User: The site on this target is chemically mixed: exposed strands carry greasy and small side chains side by side, with lysines, an arginine and an acid set among them. A binder has to cover the greasy patches and still give each charge a suitable partner. The target is the curli assembly protein CsgC from Oceanospirillales, and the starting binder is a nanobody. Residues are numbered sequentially along each chain.
Target sequence: MLLMTVLASSAIADELVVKPASTFEQLIVSVAYQGRKIHKARIIVRSENGLTIAEGETTRDGIARLNINSGHTLNISVKTPDGQEDEQVYMHLYQ
Starting nanobody: QVQLVESGGGSVQAGGSLRLSCAASGSTSSIIVMGWFRQAPGKEREGVAALFVSDGDTYYANSVKGRFTVSLDNAKNTVYLQMNSLKPEDTALYYCAALTWYRDNSGSYNWFDYWGQGTQVTVSA

Computed backbone of the complex, before any changes:
Amino acid sequence: MLLMTVLASSAIADELVVKPASTFEQLIVSVAYQGRKIHKARIIVRSENGLTIAEGETTRDGIARLNINSGHTLNISVKTPDGQEDEQVYMHLYQ
Amino acid sequence: QVQLVESGGGSVQAGGSLRLSCAASGSTSSIIVMGWFRQAPGKEREGVAALFVSDGDTYYANSVKGRFTVSLDNAKNTVYLQMNSLKPEDTALYYCAALTWYRDNSGSYNWFDYWGQGTQVTVSA
């Protein structure tokens, strides 16, 4: 079996789902792994030139809320307590 | 899937008040944020107010702070926008919107996942 139970590891790149969204100056990052909301996932937000401009953790409902006061192209890095990681580019449209 | 229905729009003189309602139905337990947006003729849609369902925390556009209040009745899955001290520049089509968990729109943008059809507010001088 490929790994059938090995496929328990992921049908998507590692089954970590990180979905950013914006409302006003809030960047909202939701994090799930294998369909479960992830508490205490670490979120680091960097500008295009690598400057850390915000950081936080997801709450028990799998959501982090970060205050970012201007429109930017962001690099969003996420690390879960069990070691899953994600990094993506996101355009934060302030409004 | 979530359905949103706004009500409470109408015409009012400057200085007056209106209360908008937005009833949510469907998969409402997935809602993270309820928001109010508006669009005046010839202008782009803009955010007015938002409320986080989990803790009731609220956000307002600077142009409405102190005049508008967003609130939630969890039992009715209904969000309200109380609009006081209305001005002619508040005239717009007002939309309710919801941001949900597990959105279908991969690629993640600033927009909320579900929208109502809008309710008109007209404020005369």
């Amino acid at each position: 079996m490929l790994l059938m139970t090995v496929l328990a590891s992921s049908a998507i790149a590692d089954e970590l789902v990180v979905k950013p969204a914006s409302t006003f100056e809030q960047l909202i990052v939701s994090v799930a792994y294998q369909g479960r909301k992830i508490h205490k996932a670490r979120i680091i937000v960097r500008s295009e030139n690598g400057l850390t401009i915000a950081e936080g953790e997801t709450t028990r409902d799998g959501i982090a809320r970060l205050n970012i006061n201007s429109g930017h192209t962001l690099n969003i890095s996420v690390k879960t307590p069990d070691g899953q990681e994600d990094e993506q580019v996101y355009m934060h449209l302030y409004q | 899937q979530v359905q949103l229905v706004e009500s409470g729009g109408g015409s009012v003189q400057a200085g007056g008040s209106l209360r908008l309602s937005c009833a949510a139905s469907g998969s409402t337990s997935s809602i993270i944020v309820m928001g109010w947006f508006r669009q005046a003729p010839g202008k782009e849609r803009e955010g007015v107010a938002a409320l986080f369902v989990s803790d009731g925390d609220t956000y307002y556009a600077n142009s409405v702070k102190g005049r508008f209040t967003v609130s939630l009745d969890n039992a009715k899955n209904t969000v309200y926008l109380q609009m006081n001290s209305l001005k002619p520049e508040d005239t717009a089509l007002y939309y309710c919107a919801a941001l949900t968990w597990y959105r279908d729109n991969s690629g993640s943008y600033n927009w909320f996942d579900y929208w109502g059809q809008g309710t008109q507010v007209t404020v005369s001088a």
How does the starting design meet that problem?

Model: Structures and binding outcomes alike are calculated here; nobody has measured them. In the starting model, two CDR2 acids, D55 and D57, form salt bridges with the target's R65. Y59, also in CDR2, covers the target's F24 and Q26. From CDR3, L99 rests on the target's A21 and I28, F112 meets its T23, and W101 spreads over S30, V31, K37, G62 and I63.

User: Start with CDR1. How would V33I change the binder's engagement with the target?

Model: It is predicted to weaken engagement, so the start remains the running best. V33 makes only light contact with the target's I28, and the model doesn't place I33 with confidence. One possible reason is size: isoleucine is slightly bulkier, and there may be little room for it.

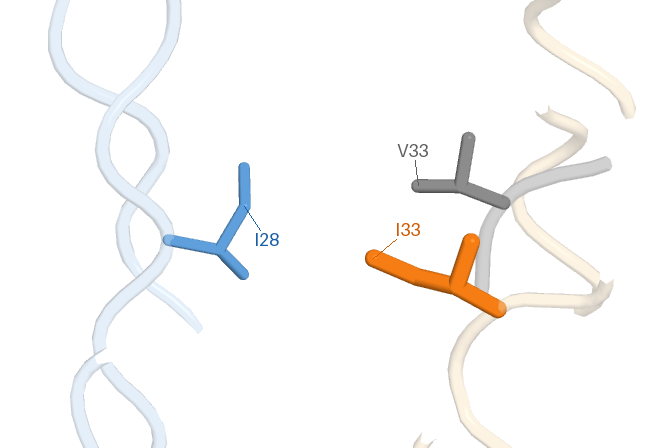
V33I in close-up, with the old side chain gray, the new one orange and the target's I28 blue. These views use one predicted model apiece and draw its polar contacts as dashes; the text counts only contacts that most of the models share.

User: Trial 2 is A50P, in CDR2. Where does the A50P variant land relative to the running best?

Model: About on par, by prediction, and it isn't carried forward. A50 sits against the target's F24; P50 keeps that contact and adds T23. Elsewhere, the binder's S54 gains a hydrogen bond to the target's D61. The contacts alone don't explain why these additions bring no predicted gain.

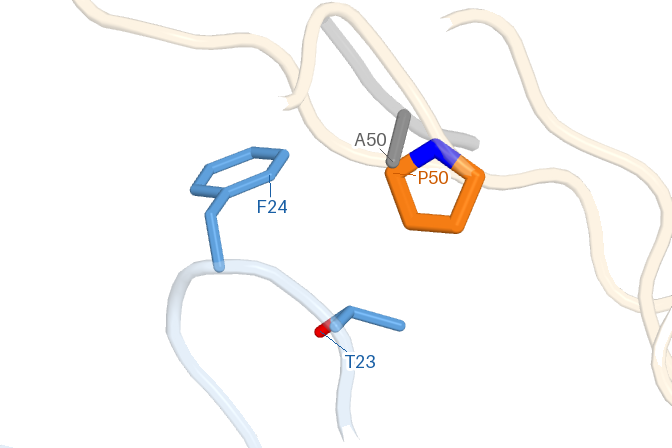
The A50P replacement beside the target's T23 and F24.

User: Next is D55W, also in CDR2. With D55W, is binding to the target tightened or loosened?

Model: Loosened, and by a wide margin, in the predictions; the running best stands. D55 pairs with the target's R65, whereas W55 has no reliably modelled position. The likely reason is charge: tryptophan is neutral and can't replace the salt bridge an acid makes with arginine.

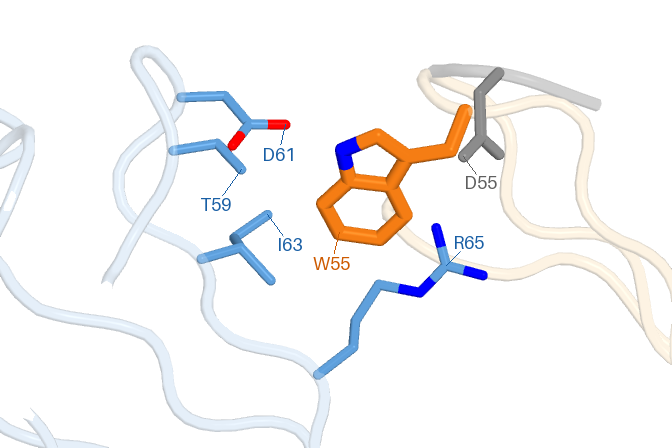
D55W near the target's T59, D61, I63 and R65, with the variant laid onto the earlier design's pose.

User: One position back, is S54G an upgrade over the running best for binding?

Model: No, the predictions make it a sideways move, and the running best is unchanged. S54 only grazes the target's D61, and G54 has no lasting contact, so the replacement probably gives up little. Over in CDR3, the side chain of N110 picks up a hydrogen bond to the backbone of the target's M91, with no overall gain predicted.

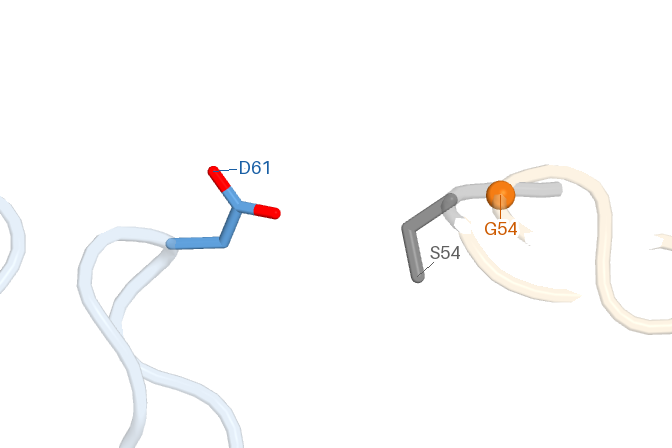
S54G in close-up, with the target's D61.

User: Now the broad CDR3 contact. Does W101R improve binding to the target?

Model: No, it makes predicted binding worse, and W101 stays. The tryptophan covers the target's S30, V31, K37, G62 and I63, while the model can't settle on a position for R101. Charge may be part of the reason, since arginine and the target's K37 are both positive and would repel each other.

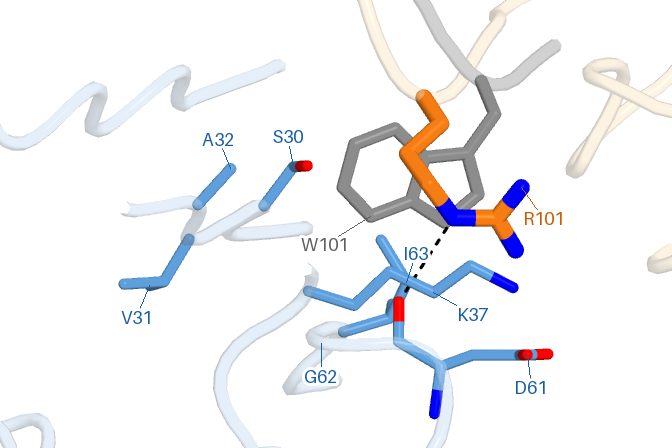
W101R among the target's S30, V31, A32, K37, D61, G62 and I63.

User: Trial 6 is W111G, further along CDR3. How would W111G change the binder's engagement with the target?

Model: It is predicted to strengthen engagement, and this variant becomes the running best. W111 has no lasting contact with the target, so little is lost with it. G111 lightly touches the target's K19, P20 and A21. Nearby, N110 gains a backbone-to-backbone hydrogen bond with the target's S22, and the backbone of G47 gains one to Q95. Perhaps the smaller residue lets this stretch sit closer.

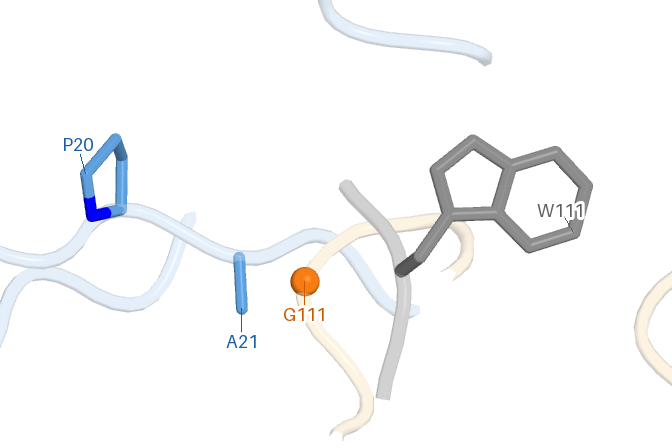
W111G near the target's P20 and A21, with the old binder laid onto the new pose.

User: Back to position 101, this time with an acid. Where does the W101E variant land relative to the running best?

Model: Above it, by prediction, so E101 is carried forward. W101's broad packing gives way to a salt bridge with the target's K37, a natural match of opposite charges. F52 now also packs on the target's I63, and S54 hydrogen-bonds to its D61. There are costs: L99 loses I28, G47 loses its hydrogen bond to Q95, and D55 ends up near D61, another negative charge.

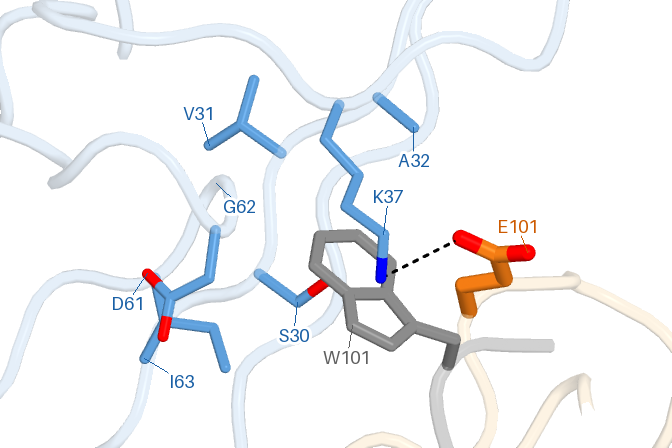
W101E with the target's S30, V31, A32, K37, D61, G62 and I63.

User: Trial 8 joins three replacements, F52L/V53T in CDR2 and T100V in CDR3. With F52L/V53T/T100V, is binding to the target tightened or loosened?

Model: Tightened, according to the predictions, and the trio joins the running best. L52 keeps F52's contacts with the target's I28, I63 and R65. Position 53 has no lasting contact before or after. V100 keeps the backbone hydrogen bond to the target's K19 but loses the one made by threonine's side chain. L99 now packs on K19 and E101 on A32, while Y59 lets go of T23 and E25. No single replacement can be credited, because the three were never separated.

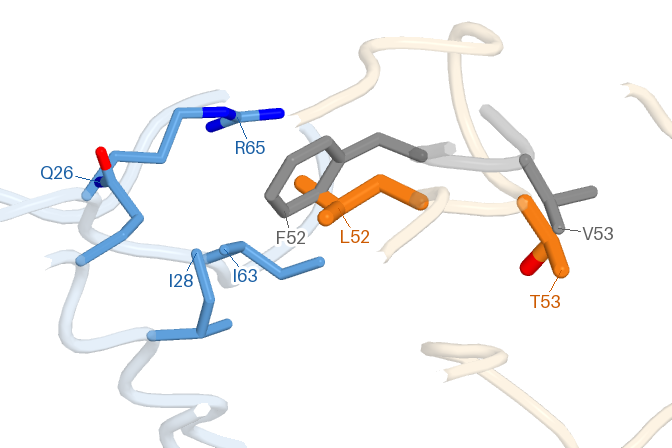
F52L and V53T beside the target's Q26, I28, I63 and R65.

User: Trial 9 is F112G, in CDR3. Is F112G an upgrade over the running best for binding?

Model: No, it's a large predicted downgrade, and F112 stays. The phenylalanine packs on the target's A21 and T23. Glycine has no side chain to cover them, which probably accounts for much of the loss, and the model places G112 without confidence.

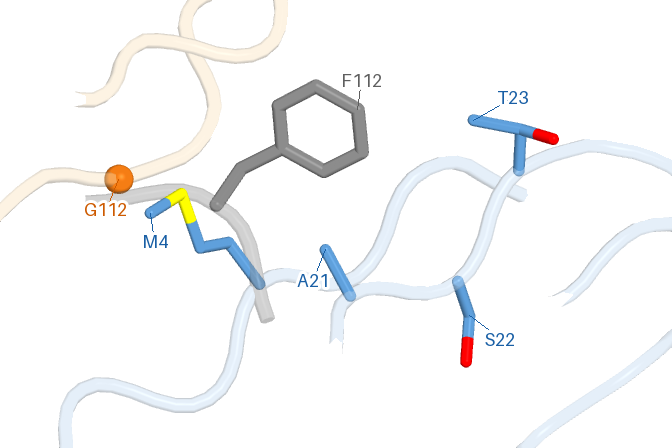
F112G near the target's M4, A21, S22 and T23.

User: Does E101D, which keeps the acid but shortens it, improve binding to the target?

Model: No, it's predicted to be roughly neutral, and E101 remains in the running best. D101 keeps the salt bridge with the target's K37 but gives up E101's packing on A32. Keeping the negative charge may be enough to hold the design level.

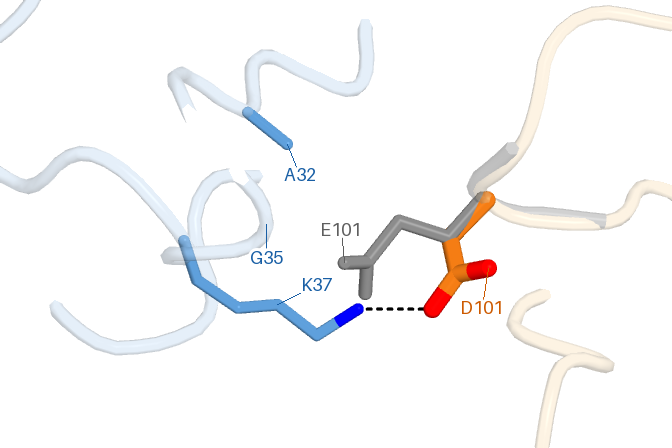
E101D with the target's A32, G35 and K37.

User: Position 112 again, with a polar side chain. How would F112Q change the binder's engagement with the target?

Model: It is predicted to weaken engagement severely, so the running best doesn't move. F112's packing on the target's A21 and T23 is replaced by a glutamine the model can't place with confidence. Q112 has bulk but no aromatic ring, which suggests that filling space is not enough here.

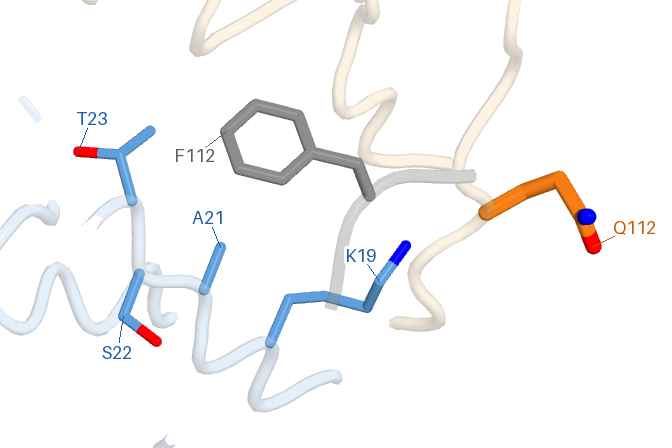
F112Q near the target's K19, A21, S22 and T23, with the variant laid onto the earlier design's pose.

User: Trial 12 changes three CDR3 positions together. Where does the E101R/G111L/F112W variant land relative to the running best?

Model: Far below it, by prediction, and none of the three is kept. Before the change, E101 pairs with the target's K37 and packs on A32, G111 brushes P20, A21 and Y90, and F112 packs on A21 and T23. None of the new side chains has a trustworthy position. R101 would put a positive charge near K37, but the trial can't show how much each replacement contributes.

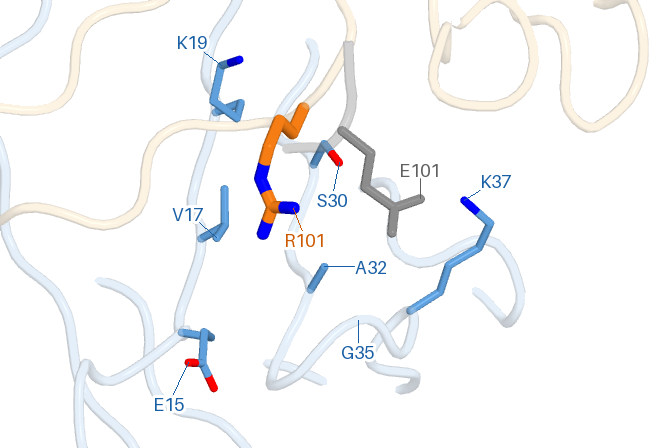
E101R with the target's E15, V17, K19, S30, A32, G35 and K37, with the variant laid onto the earlier design's pose.

User: In CDR1, I32 lightly touches the target's S30 and K37. With I32E, is binding to the target tightened or loosened?

Model: Loosened, the predictions say, and I32 stays. That comes despite new contacts: E32 hydrogen-bonds to the target's S30 and forms a salt bridge with K37. Meanwhile E101 loses its packing on A32. One inference is that K37 already has an acid partner in E101, so a second adds little while bringing two negative charges together.

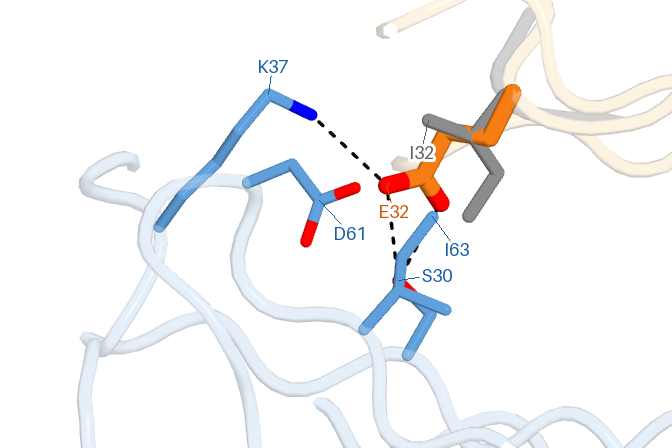
I32E beside the target's S30, K37, D61 and I63.

User: What if position 101 drops its charge altogether? Is E101L an upgrade over the running best for binding?

Model: No, it's a sideways move in the predictions, and E101 is retained. L101 loses the salt bridge but packs on the target's A32 and K37. Greasy contact seems able to stand in for the charge pairing, so the acid is useful here without being essential.

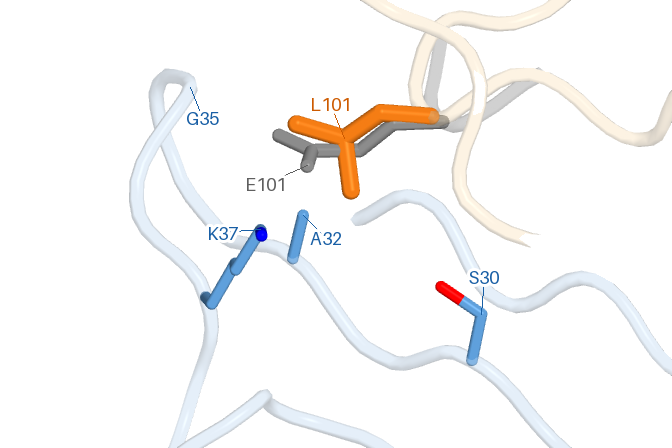
E101L with the target's S30, A32, G35 and K37.

User: Trial 15 puts a large aromatic at position 111. Does G111Y improve binding to the target?

Model: No, it makes predicted binding far worse, and G111 stays. The whole pose shifts, and Y111 finds no lasting contact. N110 loses its hydrogen bonds with the target's S22, and F37, in the framework, loses its packing on T23. The likely reason is size: a bulky side chain seems to disturb the close fit around this position.

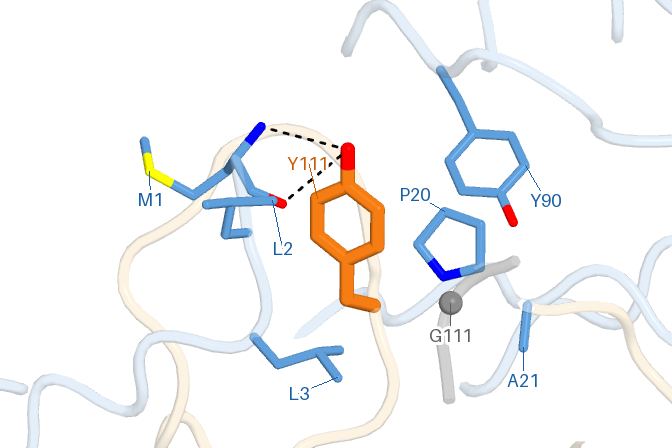
G111Y near the target's M1, L2, L3, P20, A21 and Y90.

User: In CDR2, how would Y59N change the binder's engagement with the target?

Model: It is predicted to weaken engagement, leaving Y59 in the running best. N59 still reaches the target's F24 and Q26 and even adds a hydrogen bond to Q26, while V33 gains packing on I28. However, D55 loses its salt bridge with R65. Asparagine is also smaller and lacks an aromatic ring, so it probably covers F24 less well.

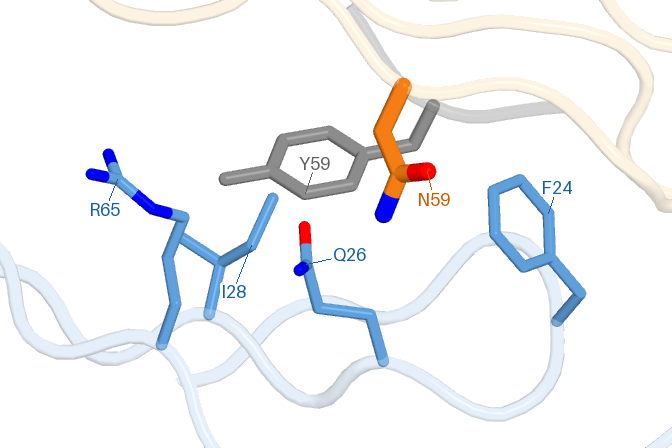
Y59N with the target's F24, Q26, I28 and R65.

User: Now the other CDR2 acid. Where does the D57P variant land relative to the running best?

Model: Far below it, by prediction, so D57 stays. P57 has no lasting contact and, being uncharged, can't pair with the target's R65 as D57 does. The damage spreads: D55 loses its own salt bridge with R65, and S54 its packing on D61. V33's new contact with I28 doesn't make up for that.

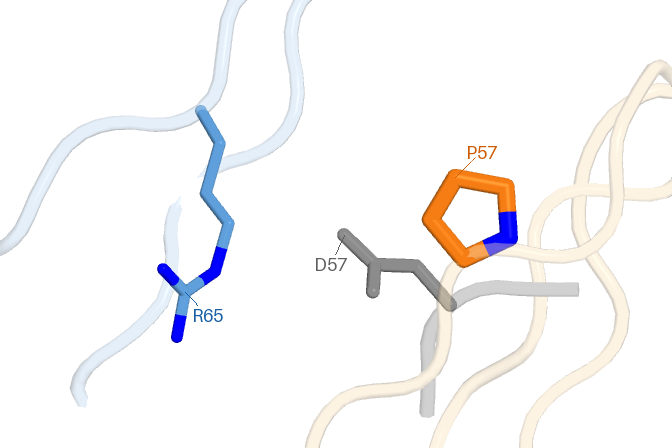
D57P in close-up, with the target's R65.

User: Position 112 once more. With F112Y, is binding to the target tightened or loosened?

Model: Tightened, in the predictions, and Y112 enters the running best. It keeps the packing on the target's A21 and exchanges the packing on T23 for a hydrogen bond to it. Tyrosine probably suits this spot because it retains an aromatic ring and adds a polar group.

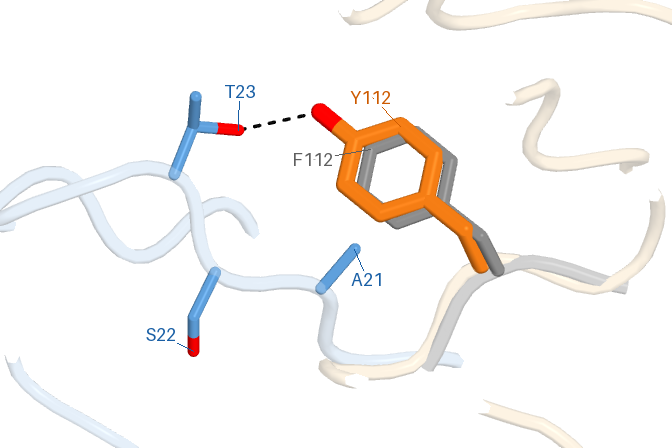
F112Y beside the target's A21, S22 and T23.

User: Trial 19 is another CDR3 trio. Is L99Q/N110W/Y112T an upgrade over the running best for binding?

Model: No, it's a large predicted downgrade, and the running best holds. Three working contacts are disturbed at once: L99 on the target's K19 and A21, N110 with its hydrogen bonds to S22 and Y90, and Y112 on A21 and T23. None of the replacements is placed with confidence. The loss can't be assigned to any one of them.

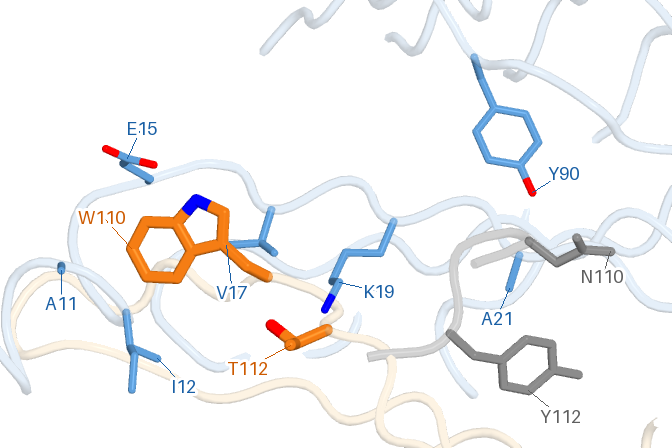
N110W and Y112T near the target's A11, I12, E15, V17, K19, A21 and Y90, with the variant laid onto the earlier design's pose.

User: Which design is the overall best?

Model: The F112Y variant from trial 18, which also carries F52L/V53T/T100V, W101E and W111G. It is predicted to bind far better than the start, with a confidently modelled interface, though whether it binds in reality is unknown.
Final nanobody: QVQLVESGGGSVQAGGSLRLSCAASGSTSSIIVMGWFRQAPGKEREGVAALLTSDGDTYYANSVKGRFTVSLDNAKNTVYLQMNSLKPEDTALYYCAALVEYRDNSGSYNGYDYWGQGTQVTVSA

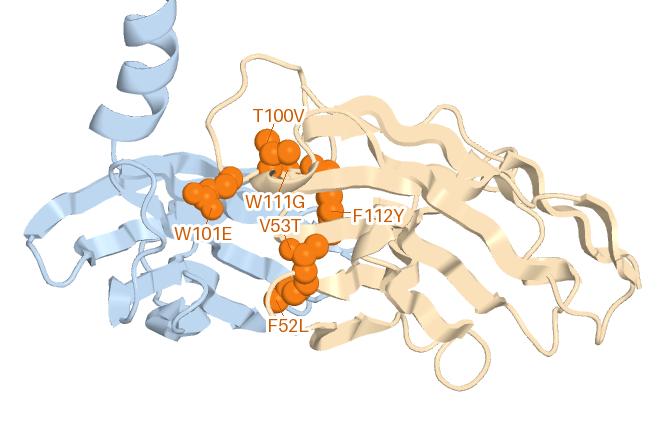
The whole final complex, with the target pale blue, the binder pale orange, and side chains that differ from the start shown as orange spheres.

User: So what does this target want from a binder?

Model: The predictions favor acids at binder positions 55 and 57, both facing the target's R65; D55W and D57P each cost a great deal. At 112 they favor an aromatic that covers A21 and reaches T23, with tyrosine ahead of phenylalanine and glycine or glutamine far behind. Tryptophan and threonine were tried there only in combinations, so their own effects remain open.

Position 111 should stay small: glycine beats tryptophan, and tyrosine does serious harm. Next to it, N110 holds the target's S22 and Y90 through hydrogen bonds, though its importance was tested only within a trio. Position 101, near K37, accepts glutamate, aspartate or leucine about equally, while arginine did worse even than the original tryptophan.

Tyrosine is favored over asparagine at 59, valine over isoleucine at 33, and isoleucine over glutamate at 32. Positions 50 and 54 tolerated their single replacements, at least in the starting design. Leucine at 52, threonine at 53 and valine at 100 are supported only as a set.

What to avoid, then, is losing the acids that face R65, placing a positive charge near K37, adding bulk at 111, or removing the aromatic at 112. I32E adds a caution: new polar contacts don't guarantee a better predicted binder.